The target is the catalytic domain of a prolyl oligopeptidase-type protein from Pseudomonadota, a member of the S9 family of serine peptidases. The binder is a minibinder of 92 residues. These effects are read from computed models of the complex, judged at the interface, and nothing here is measured in a laboratory.

Target sequence: MRWLGLRVPALSLDKGWNTPKRALHLEHDLVGYRKQIVPSSDNRALRAAASFTGDVLLVESEHDEIVPHTAIASYLQAFLRAHSLTYRIIDGADHGLSDDASQRAYTALVVNWLTEMVAGRRAGARGAAPAQPRT
Starting binder sequence: DKYLEAFEAIAEQLPPGSDAQPVTEKGETIPFFFAQAGADFEKALNFARRLALKLVDVLSKAGFKDDKLTLEVKVIDDGKEEIRTEEFEIDN

Predicted starting complex, target first:
């Protein structure tokens, strides 16, 4: 079993690195791209998320000035095959966790989640299948 | 390994200030990736180290002996990267 923790993962256009980056006024394109729910087939990272079958922690900052909620929602929608998906929002946090309270909250989330994942593995639980989201 | 391929594809999408913490099964080196934007590399490194040590403690108590946690801290400032890699033994 594999575990994956992500904090405020961005969503960026798939690279055409053969495209000159400086020709990109893509600052606006990235903002627009991230403000939509991107289908998991349309992005390399989202396709990878869609194939992941382990346990996932996904953490969002409430006041993220860089990564909007819709980008996080695209990842949430993509992790449909995960064995488990734990989603948490850190109240008051910015993208970089600039205050100590946000850093402590994040640390506690990761430590508690990993402790639960480890405990669940040892219990060998024959639990219910992971919930399927409604279409 | 399809797990490592999935992790790499997701990690490529992480901007400065994003994290990915893959934890694998026993007998493997577990990569712990931490990225931070800005010039305060030592603060980012110290935070990442404290978190890594807490994760090592959880894994050690759960019996992940003989594994290692590899911490990679990347700070990106105005197109320049500073990278530090450290290993933490998960035993005893």
């Amino acid at each position: 079993m594999r575990w994956l923790g992500l904090r405020v993962p961005a969503l960026s256009l798939d690279k055409g690195w053969n495209t000159p980056k400086r020709a990109l006024h893509l600052e606006h394109d990235l903002v627009g791209y991230r403000k939509q729910i991107v289908p998991s087939s349309d992005n390399r990272a989202l396709r990878a998320a869609a194939s992941f079958t382990g346990d996932v922690l996904l953490v969002e900052s409430e006041h993220d000035e860089i990564v909007p909620h819709t980008a996080i929602a695209s990842y949430l929608q993509a992790f449909l095959r995960a064995h488990s998906l734990t989603y948490r929002i850190i109240d008051g946090a910015d993208h970089g966790l600039s205050d100590d309270a946000s850093q402590r909250a994040y640390t506690a989330l990761v430590v508690n989640w990993l402790t639960e994942m480890v405990a669940g593995r040892r219990a060998g639980a024959r639990g219910a299948a992971p919930a399927q989201p409604r279409t | 390994d399809k797990y490592l391929e999935a992790f790499e594809a997701i990690a490529e999408q992480l901007p400065p200030g994003s994290d990915a913490q893959p934890v694998t099964e026993k007998g493997e080196t577990i990569p712990f990736f931490f990225a931070q934007a800005g010039a305060d590399f030592e603060k980012a490194l110290n935070f990442a180290r404290r978190l890594a040590l807490k994760l090592v403690d959880v894994l050690s108590k759960a019996g992940f002996k003989d594994d290692k946690l590899t911490l990679e801290v990347k700070v990106i400032d105005d197109g320049k990267e500073e990278i530090r890699t450290e290993e933490f033994e998960i035993d005893n």

The site combines three surfaces of the target: an exposed strand near the N-terminus (W3 to R7), a helix carrying R44, A45 and A48, and a longer helix running from Q103 past V118. The binder meets them with three elements. Its helix 1 (roughly D1 to Q13) lies near the target's R44 helix and F52. Its strand 1 (G17 to V23) pairs with the target strand, and its helix 2 (around F47 to A62) covers the target's long helix. Each mutant below is compared with the reference, the best design so far.

The binder is changed by Q21L, a swap in the middle of strand 1. What follows for predicted binding is a plain enhancement, and the mutant becomes the reference. Q21 pairs through its backbone with target G5 and hydrogen-bonds target Y106. L21 keeps the pairing, gives up the bond to Y106 and rests against G5. The likely reason is that an apolar side chain suits this spot better than a polar amide.

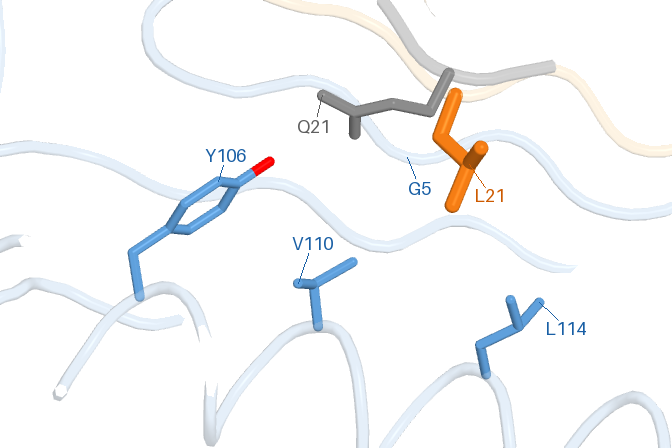
Q21L on the binder, with the old side chain in gray, the new one in orange and target residues G5, Y106, V110 and L114 in blue. The close-ups each come from a single predicted structure, whose polar contacts are dashed; the text counts only contacts that most of the models share.

The K43V variant, a swap near the start of helix 2, probably binds about as strongly, so the reference stands. K43 only grazes target S98, and V43 has no steady contact with the target at all. With so little at stake here, losing the charge appears to matter little.

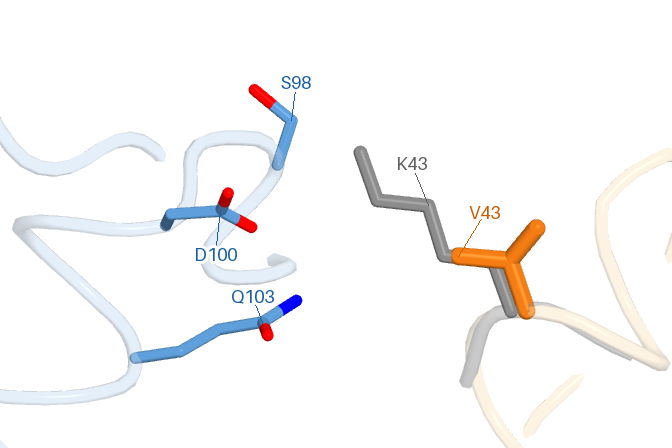
K43V on binder helix 2, shown with target residues S98, D100 and Q103.

The binder bearing S18K, a swap near the start of strand 1, is predicted to stick to the target far worse than the reference, which is kept. S18 hydrogen-bonds the backbone of target V8 through its side chain and also touches V8. K18 loses both and leans on target P9 instead. A long, charged side chain seems a poor substitute for a small polar one here.

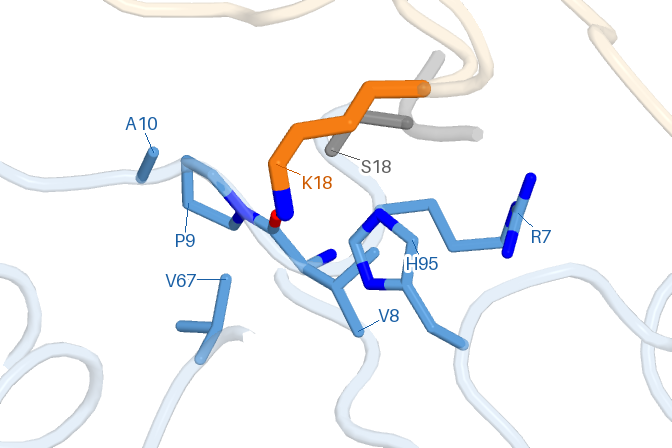
S18K on binder strand 1, shown with target residues R7, V8, P9, A10, V67 and H95.

The binder is changed by F47S, a swap on helix 2. What follows for predicted binding is no net effect, and the reference does not move. F47 lies against target L97, Q103 and Y106, while S47 keeps only Q103. The contacts do not explain why losing so much aromatic surface costs nothing; a new hydrogen bond from the binder's Q13 to target D14 may offset some of it.

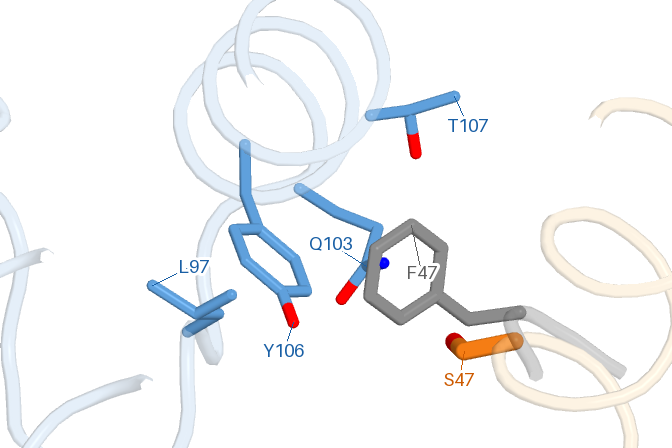
F47S on binder helix 2, shown with target residues L97, Q103, Y106 and T107.

The D19N variant, a swap on strand 1, probably binds about as strongly, and the reference is unchanged. D19 pairs through its backbone with target R7, forms a salt bridge with R7 and hydrogen-bonds target Y106. N19 keeps everything except the salt bridge. The shared polar contacts are probably enough without the charge.

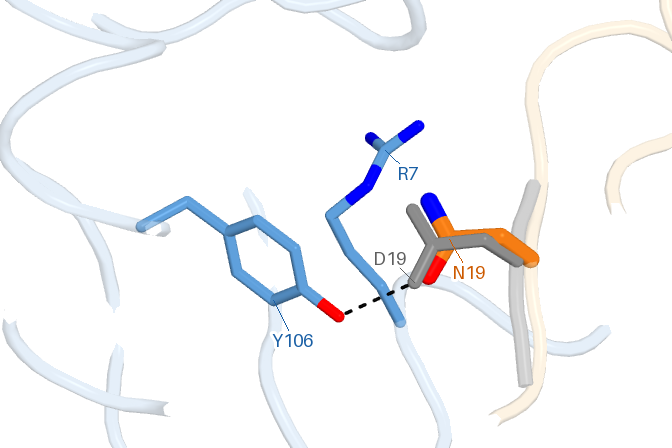
D19N on binder strand 1, shown with target residues R7 and Y106.

The binder bearing Y3N, a swap early in helix 1, is predicted to stick to the target better than the reference, and it takes over that role. Y3 sits against target F52 and hydrogen-bonds T53. N3 keeps both contacts and adds side-chain hydrogen bonds to the backbones of target M1 and T53. A compact amide plausibly suits this polar patch better than a bulky phenol.

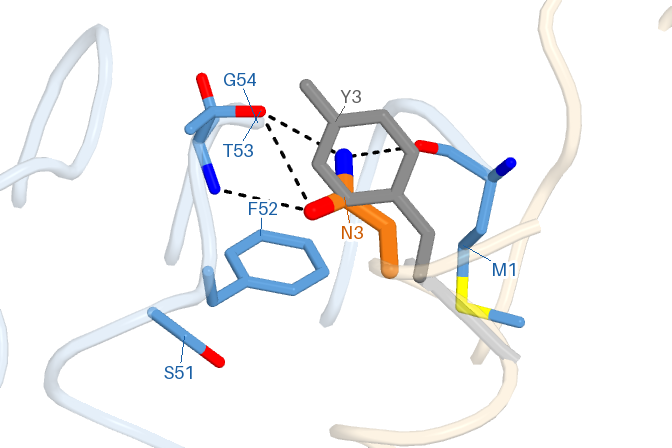
Y3N on binder helix 1, shown with target residues M1, S51, F52, T53 and G54.

The binder is changed by D19I, a second swap at this strand position. What follows for predicted binding is an impairment, so the reference holds. I19 retains the backbone pairing with target R7 and still touches R7 and Y106, but it loses both the salt bridge and the hydrogen bond to Y106. Since N19 does without the salt bridge at no predicted cost, the loss of side-chain polarity is the likelier problem.

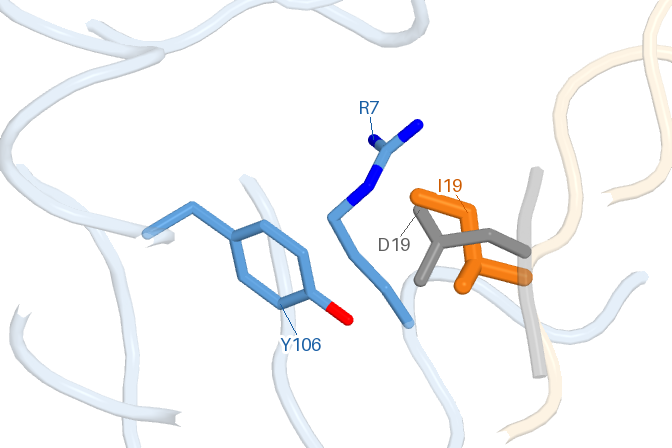
D19I on binder strand 1, shown with target residues R7 and Y106.

The P15S variant, a swap in the loop between helix 1 and strand 1, probably binds about as strongly, and the reference is retained. P15 rests on target P9 and A10; the smaller S15 only brushes A10 and H95. Nearby, the binder's Q13 gains backbone pairing with target A10, which may make up for the lost surface.

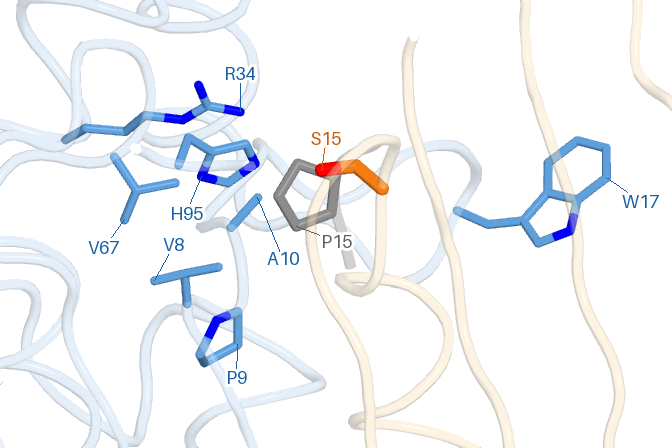
P15S in the binder loop, shown with target residues V8, P9, A10, W17, R34, V67 and H95.

The binder bearing P22I + K43R + K54Q + F64Y, with swaps on strand 1, on helix 2 (two of them) and in the loop after it, is predicted to stick to the target better than the reference, and it becomes the new one. Residue 22 moves from target M1 to L4, and residue 54 from T107 to V111. R43 loses the hydrogen bond that K43 makes to the backbone of S98, and Y64 touches its surroundings more lightly than F64, which sits against V118 and R122. The swaps arrive together, so none can be credited alone.

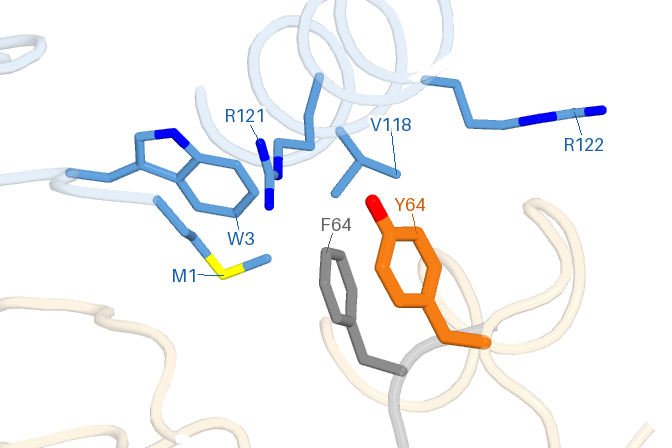
F64Y in the binder loop after helix 2, shown with target residues M1, W3, V118, R121 and R122.

The binder is changed by L51F, a swap midway along helix 2. What follows for predicted binding is no net effect, and the reference stays in place. L51 sits against target V110; F51 keeps that contact and also reaches Y106 and T107. The extra aromatic surface fits, but it seems to add nothing that counts.

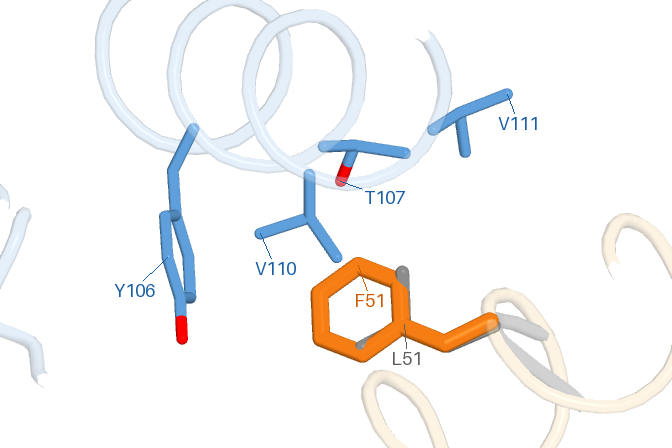
L51F on binder helix 2, shown with target residues Y106, T107, V110 and V111.

The S18P variant, back at the start of strand 1, probably binds far less strongly, and the reference is kept. P18 still touches target V8 and adds P9, but it cannot make the side-chain hydrogen bond to the V8 backbone. As with K18, losing that bond is the probable cause.

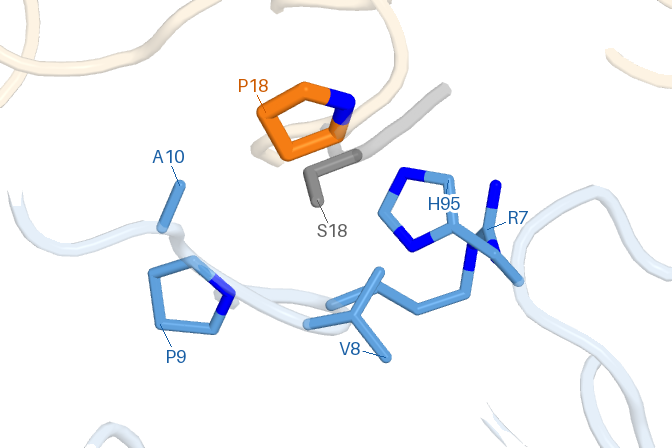
S18P on binder strand 1, shown with target residues R7, V8, P9, A10 and H95.

The binder bearing I22V, a swap near the end of strand 1, is predicted to stick to the target far worse than the reference, which remains. I22 rests firmly on target L4, whereas V22 only grazes W3 and L4. Valine is slightly smaller, and it probably leaves this hydrophobic contact underfilled. Neighbouring contacts with target G5 and M1 lapse as well.

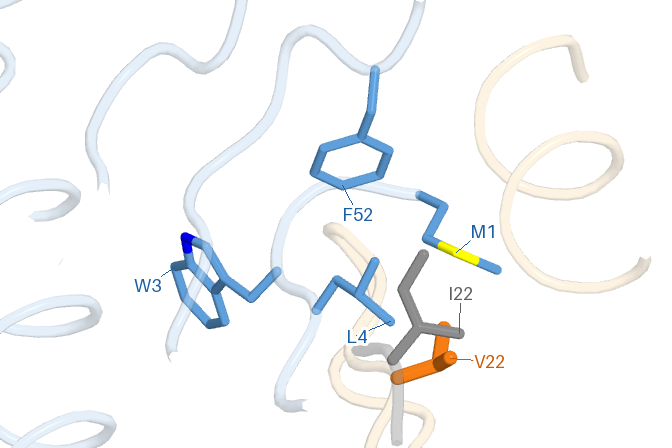
I22V on binder strand 1, shown with target residues M1, W3, L4 and F52.

The binder is changed by L51M, another swap at the helix 2 position that faces target V110. What follows for predicted binding is an impairment, and the reference is unaltered. M51 touches target Y106 and T107 but loses V110. F51 reaches the same two residues while holding V110, so the V110 contact may be the one that matters.

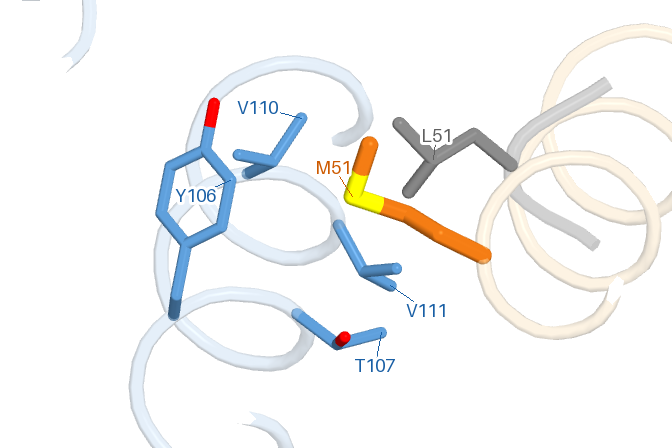
L51M on binder helix 2, shown with target residues Y106, T107, V110 and V111.

The N3Y + E12S + L21P + Y64F variant, with two swaps on helix 1, one on strand 1 and one in the loop after helix 2, probably binds far less strongly, and the reference is not replaced. Y3 gains a hydrogen bond to target T53, and F64 gains contact with W3 and V118. S12 loses the salt bridge to target R44, while P21 keeps both the backbone pairing and the contact with G5. The contacts do not single out a culprit among the four.

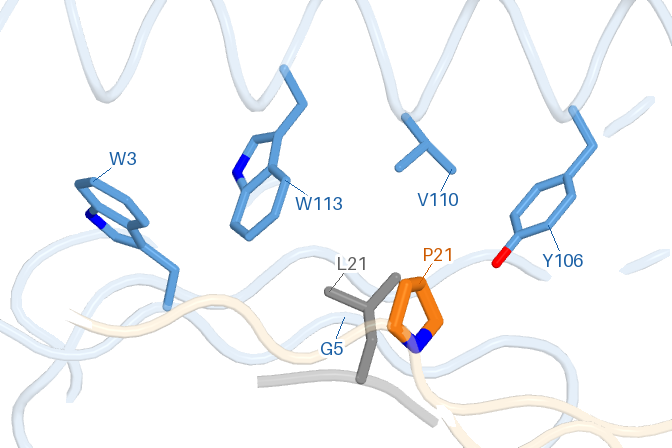
L21P on binder strand 1, shown with target residues W3, G5, Y106, V110 and W113.

The binder bearing A6T + I10M + S18W + A62Y, with two swaps on helix 1, one on strand 1 and one late in helix 2, is predicted to stick to the target far worse than the reference, which stays. T6 loses target F52, M10 loses L6 and Y75, and W18 loses the hydrogen bond to the V8 backbone. Y62 gains several contacts, including T115 and V118. The blame cannot be divided, though W18 does repeat the loss seen with K18 and P18.

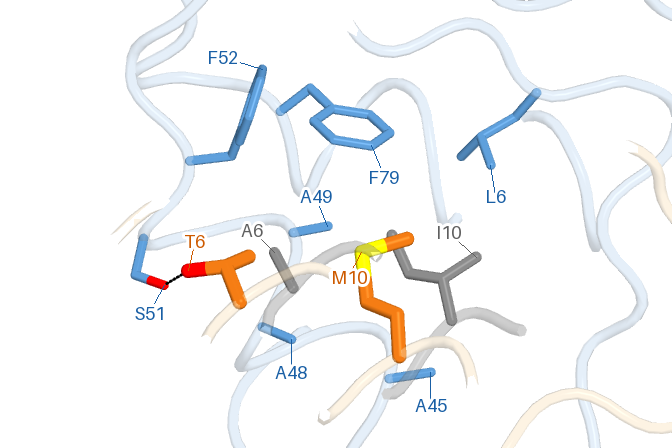
A6T and I10M on binder helix 1, shown with target residues L6, A45, A48, A49, S51, F52 and F79.

The binder is changed by A9H, a swap on the face of helix 1 near the target's R44 helix. What follows for predicted binding is an impairment, so the reference persists. A9 lies lightly near target R44, A45 and A48; H9 presses on R44 and A48. Several strand 1 contacts disappear, including those of L21 with target G5 and I22 with L4. The larger side chain may be too bulky for this position.

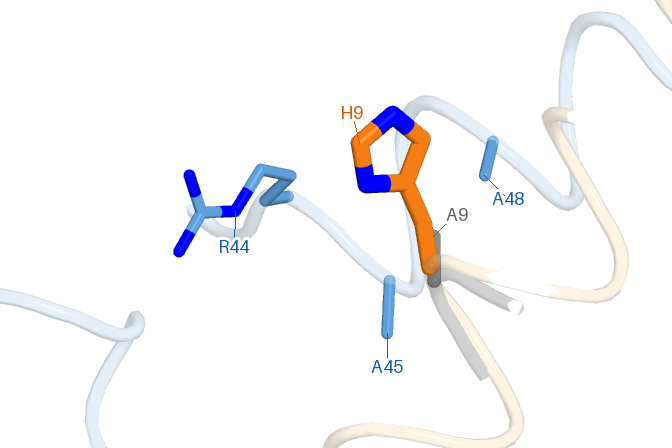
A9H on binder helix 1, shown with target residues R44, A45 and A48.

The E12W variant, a swap near the end of helix 1, probably binds about as strongly, and the reference carries on. E12 forms a salt bridge with target R44. W12 gives that up, rests on target W17 and hydrogen-bonds its backbone. The new aromatic contact plausibly compensates for the lost charge pair.

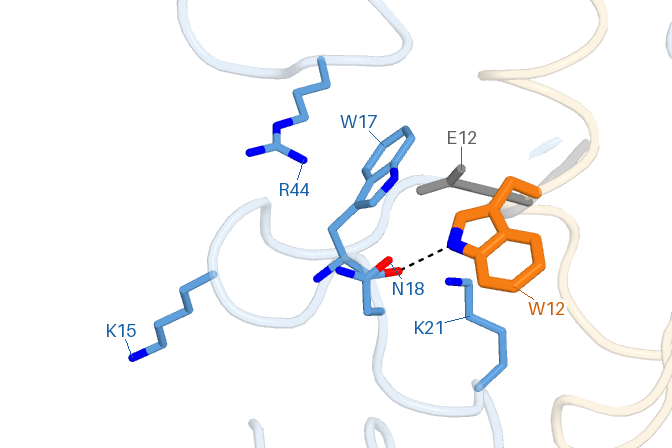
E12W on binder helix 1, shown with target residues K15, W17, N18, K21 and R44.

The binder bearing F47H, a second swap at this helix 2 position, is predicted to stick to the target worse than the reference, which is retained. F47 sits against target Y106, and H47 shifts to Q103. S47 also ends up on Q103 without a predicted penalty, so the contacts at this position do not explain the difference.

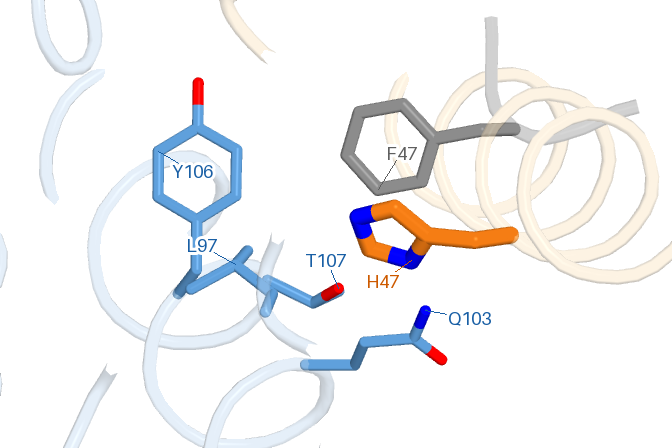
F47H on binder helix 2, shown with target residues L97, Q103, Y106 and T107.

The best design overall is therefore the one carrying Q21L + Y3N + P22I + K43R + K54Q + F64Y. It is predicted to bind far better than the starting binder, with a confidently modelled interface.

Final binder sequence: DKNLEAFEAIAEQLPPGSDALIVTEKGETIPFFFAQAGADFERALNFARRLALQLVDVLSKAGYKDDKLTLEVKVIDDGKEEIRTEEFEIDN

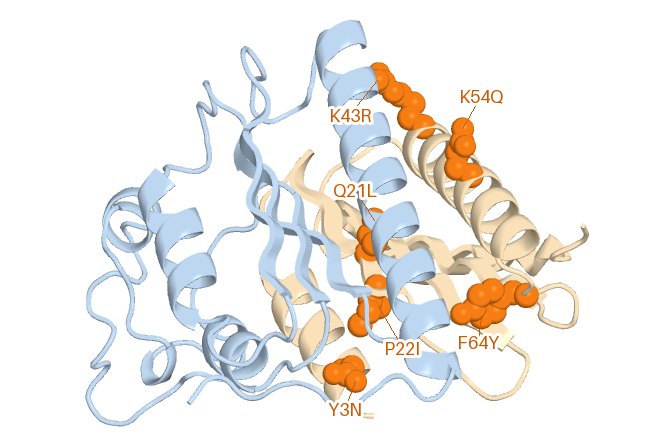
The whole final complex, with the target in pale blue, the binder in pale orange and the side chains that differ from the start as orange spheres.

What the predictions favor for this target is a binder strand laid along W3 to R7, with a helix on either side. Strand 1 looks the most sensitive. Position 18 wants a small polar side chain that hydrogen-bonds the V8 backbone; lysine and proline are each predicted to be very costly, and tryptophan appears only in a poor combination. Position 19 wants polarity near target R7 and Y106: aspartate and asparagine serve equally, isoleucine does not. Position 21 favors leucine over glutamine. Position 22 favors isoleucine against target L4, and even valine falls well short.

On helix 1, asparagine at position 3 improves on tyrosine near target F52 and T53, and a small residue at position 9 is safer than histidine. Position 12 can trade its salt bridge with target R44 for an aromatic contact with W17. On helix 2, position 51 wants a hydrophobic side chain that keeps hold of target V110, as leucine and phenylalanine do and methionine does not. Position 47 tolerates serine but not histidine, for reasons that remain unclear. Positions 15 and 43 appear forgiving. The parts played by residues 6, 10, 54, 62 and 64 stay open, because their swaps are only ever tried in company.